# Editing a nanobody against exodeoxyribonuclease III

The target was exodeoxyribonuclease III from Otophysi, a group of bony fishes. The sequence used may represent one domain of the protein.

Target sequence: MCFTNLISLLMRLFGWIYRKVMISDDGVETPVFFDLETTGLDTSTCDIVQLSAISGENSFNAYMLPRCRMTDGAARVTGLTVHDGTLHLHRRPVSTTPHRQALTGFISFLKTVNRPFLVGHNSIRFDWPILMRVLKEFGLSEEFGEVVSGCVDTLSMSREMFRLERYSQPFLVLHFLRQTYGAHDATEDARTLQELYGVWKPS

Starting nanobody (VHH, 114 residues): QVQLVESGGGLVQAEGSLRLSCLVSGDIFNYLNPGWYRQAPGKQREFVARIFSTGKTDYADSVRGRFTISKDNSKKTLYLQMGSLQPEDTAVYYCRLLAWMIYWGQGTQVTVSS

The predicted pose of the binder on its target:
């Protein structure tokens, strides 16, 4: 065993021990930051194309071949398109997962988190109703509801906590983190939301 | 706006019982998995119990079998029935609600004398 590998192993073990002790006894629910990319903006009819989630250093990401047409607006904004029955991101093919498997994988990810709750930006009006509808379609509402304790909307939260001109995620990221940020990459959207939440330290 | 108001705390002898109540103002109670937490002097706040929208319950190991969480959606009230109380159960008890914001009540003191 290389000396460098032994140090890396010990640091991973320490991280595991620290995480187990601190998570199990703090009594606080753990945020899971999530974002959806969809075929359109109509929460009653659109389909999920990407579901991303982040909690700490752990992440989940799944692409799904949409069951309805990508609107031109959604394609332009997200870079997601369907060509010859294959999903592409920025004109490069990406691997997809059937919706049921993606959703059960997401629920499995949530089960690895101690007392998870979802955090999303504008999620009460957009991401949450879409997710709930699609979970119900696949008969997963009860399984999900027994794992997730609730959902926090950082748009609503920021409006109550601060007096600002704007509350869009790009504005909040620039204002609190002093970063420019590439919107509509669901993984990066979820990661920057985790950073904002950490700075705000809502209790 | 949402407010949480706990009541039912007090002084009780060991092996006694108390019932805590948490009145939730607002229209969101039926969509949440509300819960009870407690904080003893000099200690970190810890999870006690929660109830899911399905009616399923989850308890900390230290209270399982002695405490029962329930809710009454028509009264917008969360309950914690505490039985077989011990001095180690002495703490301020809080109800908590997750919605678009994180909401805590003001707390109610429970003191268990030996």
């Amino acid at each position: 065993m290389c000396f460098t590998n032994l140090i890396s192993l010990l640091m991973r073990l320490f991280g595991w021990i620290y995480r187990k002790v601190m998570i199990s006894d703090d009594g606080v629910e753990t945020p899971v930051f999530f974002d959806l990319e969809t075929t359109g903006l109509d929460t009653s009819t659109c389909d999920i194309v990407q579901l991303s989630a982040i909690s700490g250093e752990n992440s989940f990401n799944a692409y799904m071949l949409p069951r309805c047409r990508m609107t031109d607006g959604a394609a332009r904004v997200t870079g997601l398109t369907v060509h010859d029955g294959t999903l592409h991101l920025h004109r490069r093919p990406v691997s997809t997962t059937p919706h049921r498997q993606a959703l059960t994988g997401f629920i499995s990810f949530l089960k690895t988190v101690n007392r998870p709750f979802l955090v999303g930006h504008n999620s009460i009006r957009f991401d949450w109703p879409i997710l709930m509808r699609v979970l119900k379609e696949f008969g997963l509402s009860e399984e999900f509801g027994e794992v997730v304790s609730g959902c926090v909307d950082t748009l609503s939260m920021s409006r109550e906590m601060f007096r600002l001109e704007r509350y869009s995620q790009p504005f909040l990221v620039l204002h609190f983190l002093r970063q420019t940020y590439g919107a509509h990459d669901a993984t990066e959207d979820a990661r920057t939301l985790q950073e904002l939440y950490g700075v705000w330290k809502p209790s | 706006q949402v407010q949480l108001v706990e009541s039912g705390g007090g002084l009780v002898q060991a092996e006694g019982s108390l019932r805590l109540s948490c009145l939730v103002s607002g229209d969101i109670f039926n969509y949440l998995n509300p819960g009870w937490y407690r904080q003893a002097p000099g200690k970190q706040r810890e999870f006690v119990a929660r109830i899911f929208s399905t009616g399923k319950t989850d308890y900390a190991d230290s209270v399982r079998g002695r405490f029962t969480i329930s809710k009454d959606n028509s009264k917008k009230t969360l309950y914690l029935q505490m039985g077989s109380l011990q001095p180690e159960d002495t703490a301020v008890y809080y109800c908590r609600l997750l919605a678009w914001m994180i909401y805590w009540g003001q707390g109610t003191q429970v003191t268990v004398s030996s």

The site centred on a stretch of the target running from a helix (Glu142 to Val147) through a short loop into a strand (Cys151 to Asp153). Around it lay the hydrophobic Phe117, Ile124 and Trp128 and the charged Glu29 and Arg115. Numbering is sequential along each chain and follows no antibody scheme.

All structures and outcomes here are computed predictions, and real binding may differ. Each mutant was made from and compared with the best design so far, called the reference. Edited residues are always the binder's.

## 1. Phe52→Lys

Phe52, in CDR2, lay against the target's Glu146. With lysine there the mutant ranked lower, and it could not be placed confidently on the target. A nearby glutamate was evidently not enough to favor a positive charge, perhaps because the position needed a nonpolar surface.

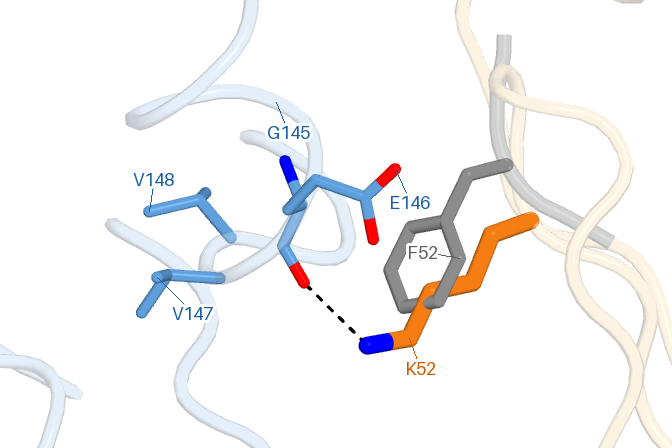
Phe52→Lys beside the target's Gly145 to Val148, with the old side chain gray, the new one orange and target residues blue. Throughout, dashed lines are the polar contacts of just the one model drawn; the text counts only contacts that most of the models share.

## 2. Phe52→Met and Ala99→Met

Phe52 rested on the target's Glu146, while Ala99 in CDR3 only grazed the Cys151 to Asp153 strand. This mutant ranked far higher and became the reference.

Met52 reached both Glu146 and Ser149, whereas Met99 merely brushed Cys151. The binder's Trp100 gained a backbone hydrogen bond to Cys151 alongside its bond to Asp153. A flexible nonpolar chain may have fitted position 52 better than a rigid ring, but the effects of the two edits could not be separated.

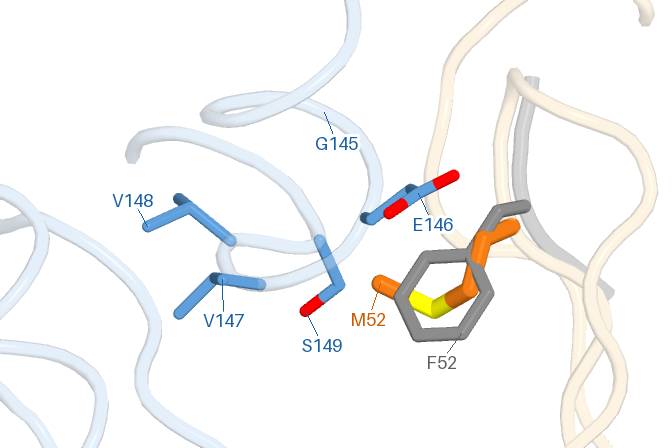
Phe52→Met with the target's Gly145 to Ser149.

## 3. Leu98→His

Leu98, in CDR3, sat against the target's Phe117, Gly150 and Val152. Histidine ranked lower. It kept Phe117 and Gly150 but exchanged Val152 for Ser149, and the binder's Ile102 lost contact with Ser203. A polar ring was probably a poorer match for this hydrophobic patch.

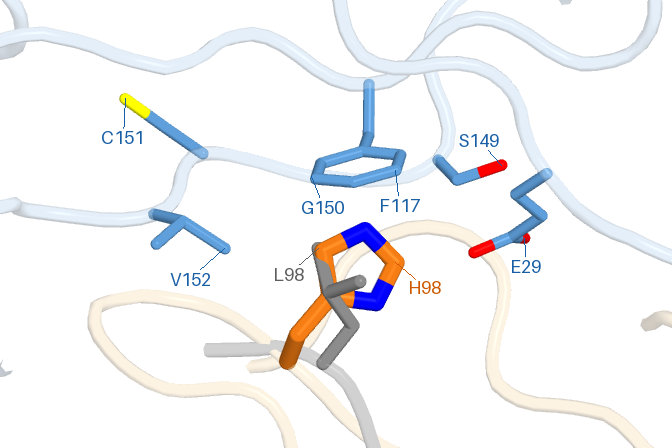
Leu98→His with the target's Phe117 and Ser149 to Val152.

## 4. Met101→Gly

Met101, in CDR3, lay along a target helix at Ser156, Met157 and Glu160. Removing its side chain left the ranking about level, and the reference stayed. Gly101 only skimmed Val152, but the binder's Leu98 picked up Glu29 and Met99 settled against Cys151. These gains may have offset the loss, or methionine may have contributed little.

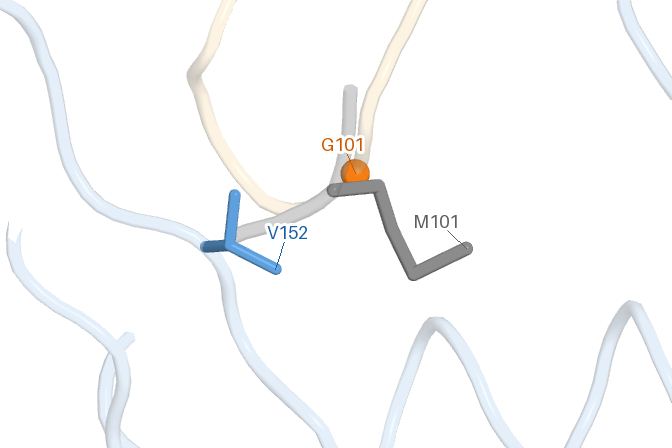
Met101→Gly near the target's Val152, with the old binder laid onto the new pose.

## 5. Leu32→Val and Arg96→Ala

Leu32, in CDR1, touched the target's Trp128, and Arg96, in CDR3, formed a salt bridge with its Glu29. The double mutant ranked far lower, with no reliable binding position. Shortening a hydrophobic contact, removing a charge pair, or both could have been responsible.

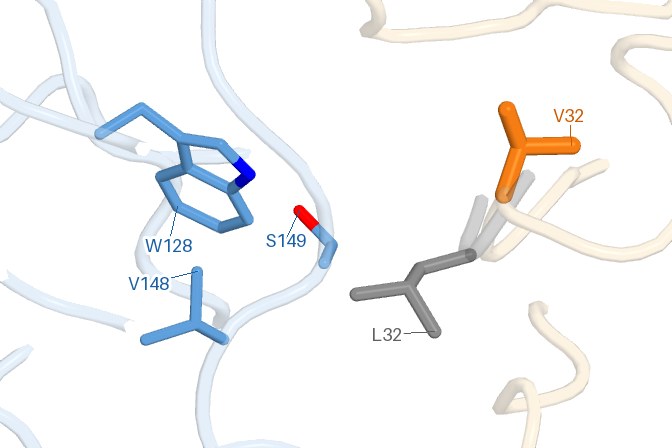
Leu32→Val with the target's Trp128, Val148 and Ser149.

## 6. Met52→Lys

Met52 contacted the target's Glu146 and Ser149. Lysine ranked far lower and again left the complex uncertain. Both side chains are long and flexible, so the charge was the likely problem: burying it costs favorable interactions with water.

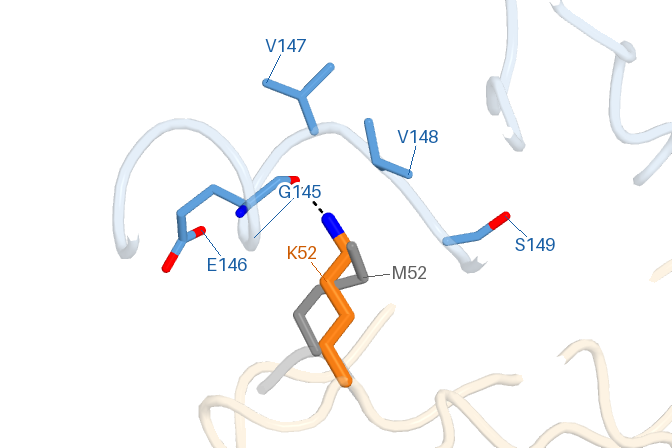
Met52→Lys with the target's Gly145 to Ser149.

## 7. Leu98→Trp and Trp100→Tyr

Leu98 occupied the target's Phe117 and Val152 patch. Trp100 leaned on Ile124 and paired its backbone with Cys151 and Asp153. Together the edits ranked far lower, and no dependable arrangement emerged. Tryptophan may have crowded position 98, or tyrosine may have covered Ile124 less well.

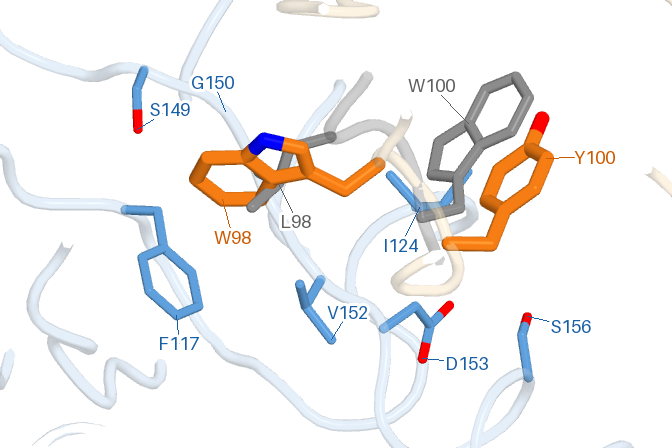
Leu98→Trp and Trp100→Tyr with the target's Phe117, Ile124, Val152 and Asp153.

## 8. Asn33→Gly

Asn33, in CDR1, pressed against the target's Ser149 and hydrogen-bonded to it, including backbone to backbone. The glycine mutant ranked higher and was carried forward.

Only the backbone bond survived at position 33. Elsewhere, the binder's Ser53 and Arg96 gained hydrogen bonds to the backbones of Gly145 and Ser203, respectively, and Leu98 met Glu29. Losing the side chain may have let the surrounding loops seat better.

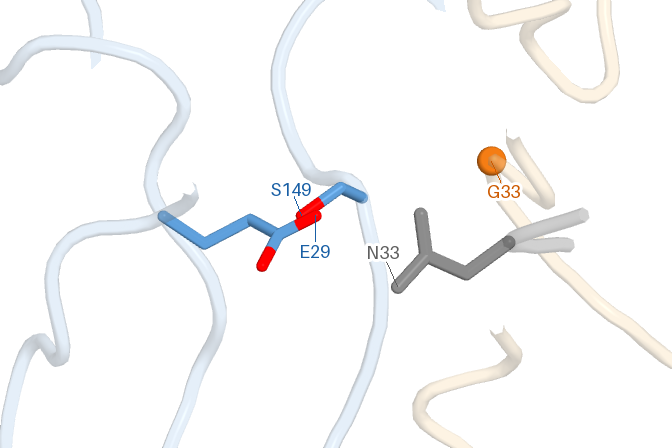
Asn33→Gly with the target's Glu29 and Ser149.

## 9. Arg50→Trp

Arg50, in CDR2, lay against the target's Arg115. Tryptophan ranked lower, although it touched the same residue. The contacts did not explain the drop.

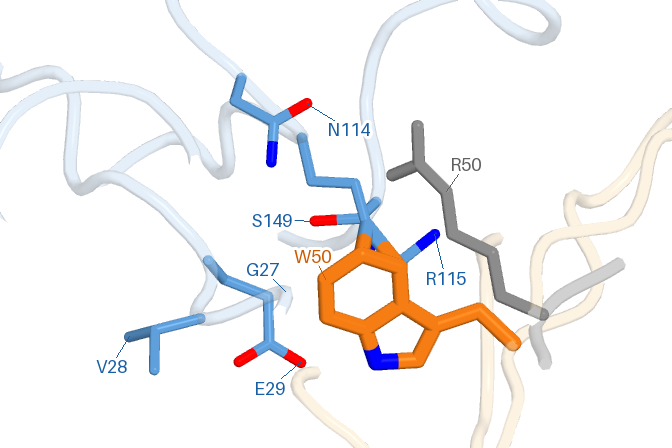
Arg50→Trp with the target's Gly27 to Glu29, Arg115 and Ser149.

## 10. Gly33→Arg

Gly33 held the target's Ser149 through a backbone hydrogen bond. Arginine ranked far lower and gave no trustworthy model of the complex. Since glycine had also outranked asparagine, there was probably little room for a side chain here.

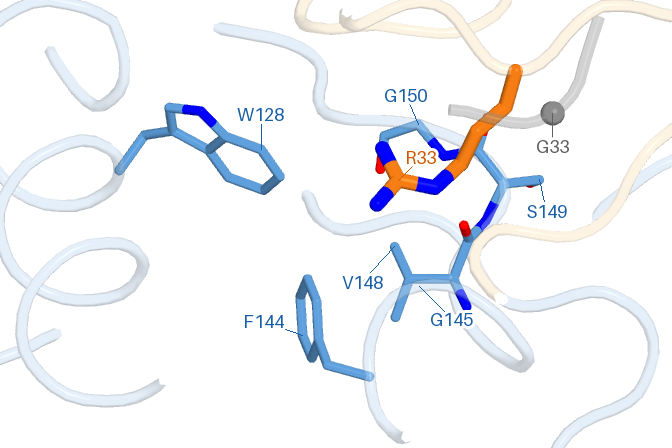
Gly33→Arg near the target's Trp128, Val148 and Ser149, with the mutant laid onto the earlier design's pose.

## 11. Arg50→Glu

This edit reversed the charge of the residue resting on the target's Arg115. The mutant ranked lower. Glu50 formed a salt bridge with Arg115 and a hydrogen bond to Ser149, but the binder's Met52 lost Glu146, Ser53 lost its bond to Gly145, and Arg96 no longer lay against Glu29. The local gain seemed to cost more elsewhere than it brought.

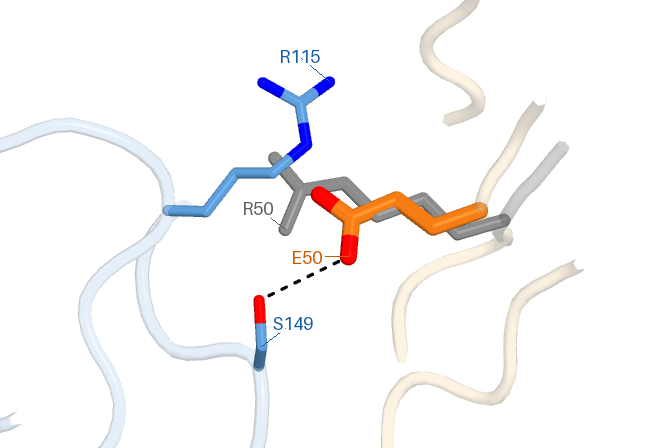
Arg50→Glu with the target's Arg115 and Ser149.

## 12. Met101→Gly with Gly33 in place

Met101 still lay on the target's Ser156, Met157 and Glu160. Once more, glycine made little difference to the ranking and was not kept. It just reached Val152, and the binder's Tyr103 gained a hydrogen bond to Glu160, while Met52, Arg96 and Ile102 each gave up an interaction. Methionine again appeared dispensable.

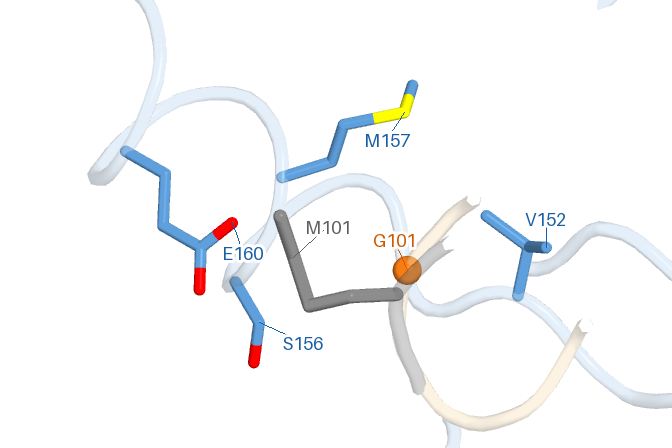
Met101→Gly with the target's Val152, Ser156, Met157 and Glu160.

## 13. Ser53→Ile and Thr54→Ser

In CDR2, Ser53 hydrogen-bonded to the backbone of the target's Gly145, and Thr54 touched Glu142, Gly145 and Glu146. The pair ranked higher, giving a new reference.

Ile53 nestled against Trp128, Gly145, Val148 and Ser149, with backbone bonds to Gly145 and Val148. Ser54 let go of Glu142 but hydrogen-bonded to Gly145. The binder's framework residues Tyr37 and Phe47 gained contacts at Gly27 and Glu29, though Leu32 and Arg96 lost some of theirs. Filling a hydrophobic niche while securing the backbone plausibly helped, but neither edit was tested alone.

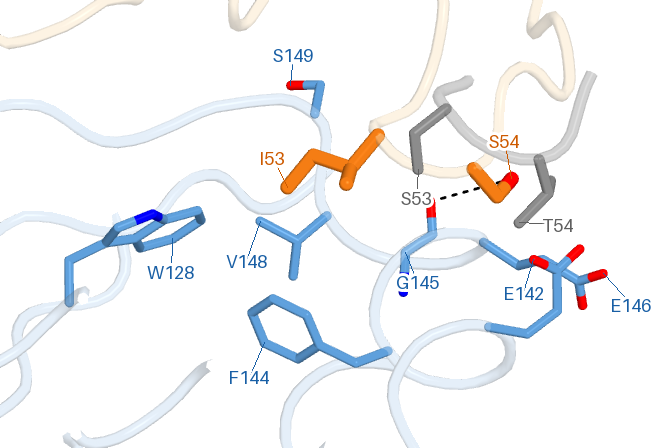
Ser53→Ile and Thr54→Ser with the target's Trp128, Gly145, Glu146 and Val148.

## 14. Leu98→Ser

Leu98 covered the target's Phe117 and Val152 and made a backbone bond to Cys151. Serine ranked lower, making only glancing contacts. The binder's Ile102 picked up Phe117, but Phe47 lost its hold on Gly27 and Glu29. As with histidine, a polar residue seemed unable to replace leucine on this patch.

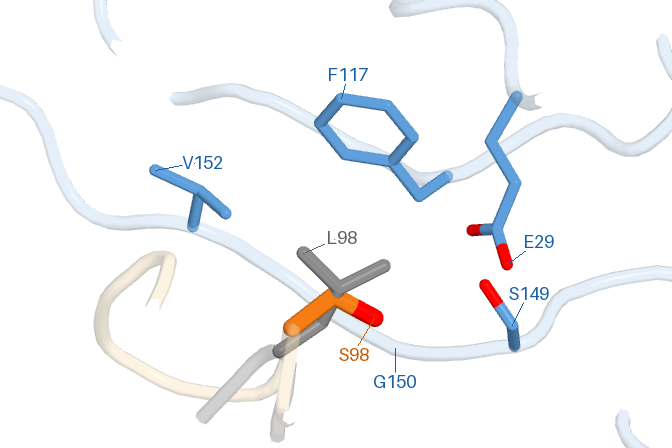
Leu98→Ser with the target's Glu29, Phe117, Gly150 and Val152.

## 15. Ile53→Ser and Met101→Gly

Ile53 filled the niche by the target's Trp128 and Val148, and Met101 lay on the helix at Met157. Trimming both produced a lower-ranked mutant. Ser53 scarcely reached Gly145, Gly101 only grazed Val152, and the binder's Leu32 lost Trp128. Because Gly101 had been neutral in earlier references, losing isoleucine was the likelier cause.

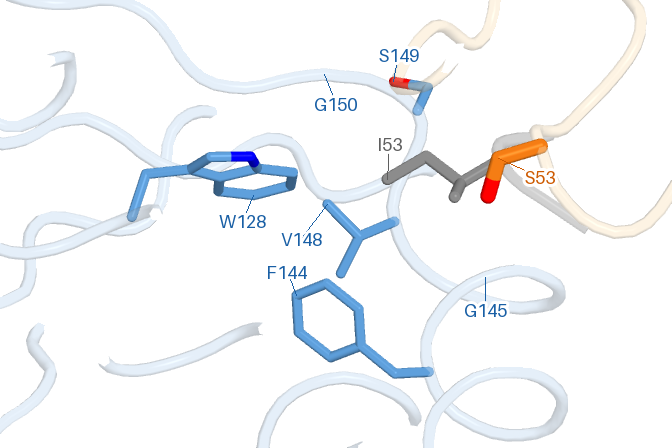
Ile53→Ser with the target's Trp128, Gly145, Val148 and Ser149.

## 16. Met101→Leu

Met101 rested on the target's Ser156, Met157 and Glu160. Leucine ranked higher and entered the reference. It touched the same residues, while the binder's Leu98 added Gly150. Leucine has less flexibility to lose on binding, so it may have profited from a surface where methionine did no better than glycine.

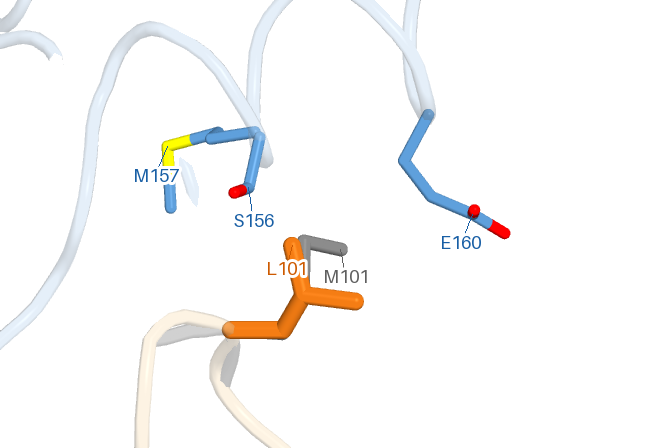
Met101→Leu with the target's Ser156, Met157 and Glu160.

## 17. Leu32→Ile

Leu32 touched the target's Trp128 and Gly150. Its isomer ranked about the same, so leucine stayed. Ile32 kept Gly150 but lost Trp128, and the binder's Leu98 gained Val152. The contact between position 32 and Trp128 appeared not to be essential in this reference.

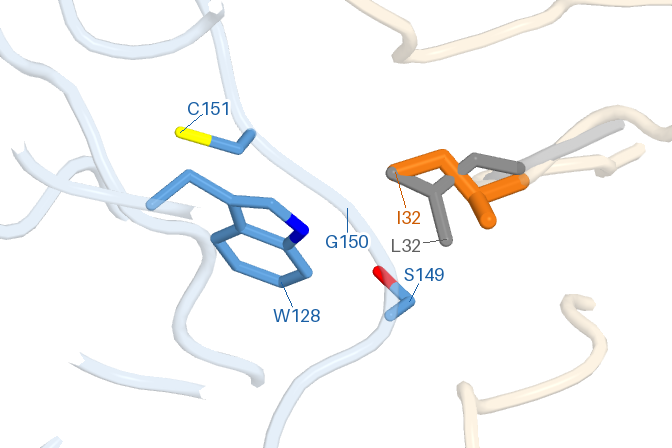
Leu32→Ile with the target's Trp128 and Ser149 to Cys151.

## The final design and what the target wants

The best design was mutant 16, which ranked far higher than the start and had a confidently predicted interface. It carried Asn33→Gly, Phe52→Met, Ser53→Ile, Thr54→Ser, Ala99→Met and Met101→Leu.

Final sequence: QVQLVESGGGLVQAEGSLRLSCLVSGDIFNYLGPGWYRQAPGKQREFVARIMISGKTDYADSVRGRFTISKDNSKKTLYLQMGSLQPEDTAVYYCRLLMWLIYWGQGTQVTVSS

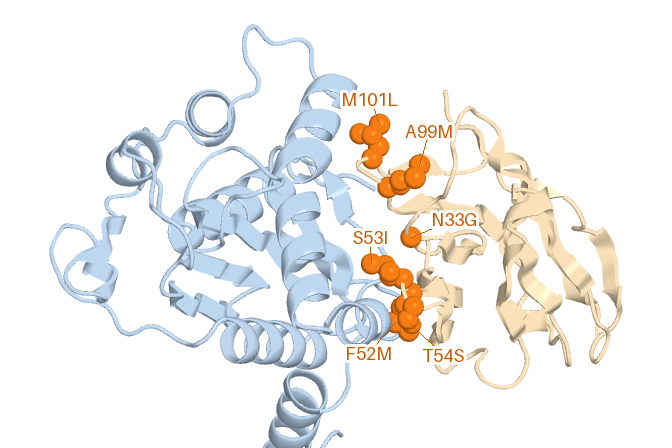
The final complex, with the target pale blue, the binder pale orange and side chains that differ from the start as orange spheres.

The predictions favored a binder that followed the target's backbone from Gly145 to Asp153, with hydrogen bonds from binder positions 33, 53, 54, 98 and 100. Nonpolar side chains completed the fit: Met52 by the target's Glu146, Ile53 by Trp128 and Val148, Leu98 on Phe117, Trp100 on Ile124 and Leu101 on Met157. Position 33 did best as glycine, while position 32 accepted leucine or isoleucine.

At the charged edge, the binder's Arg50 and Arg96 paired with the target's Glu29, and its Asp58 with Arg115. The predictions favored keeping Arg50 over tryptophan or glutamate, and avoiding lysine at 52, bulk at 33 and polar residues at 98. Charges placed at 50 or 52 to complement a neighboring target residue ranked lower than the residues they replaced.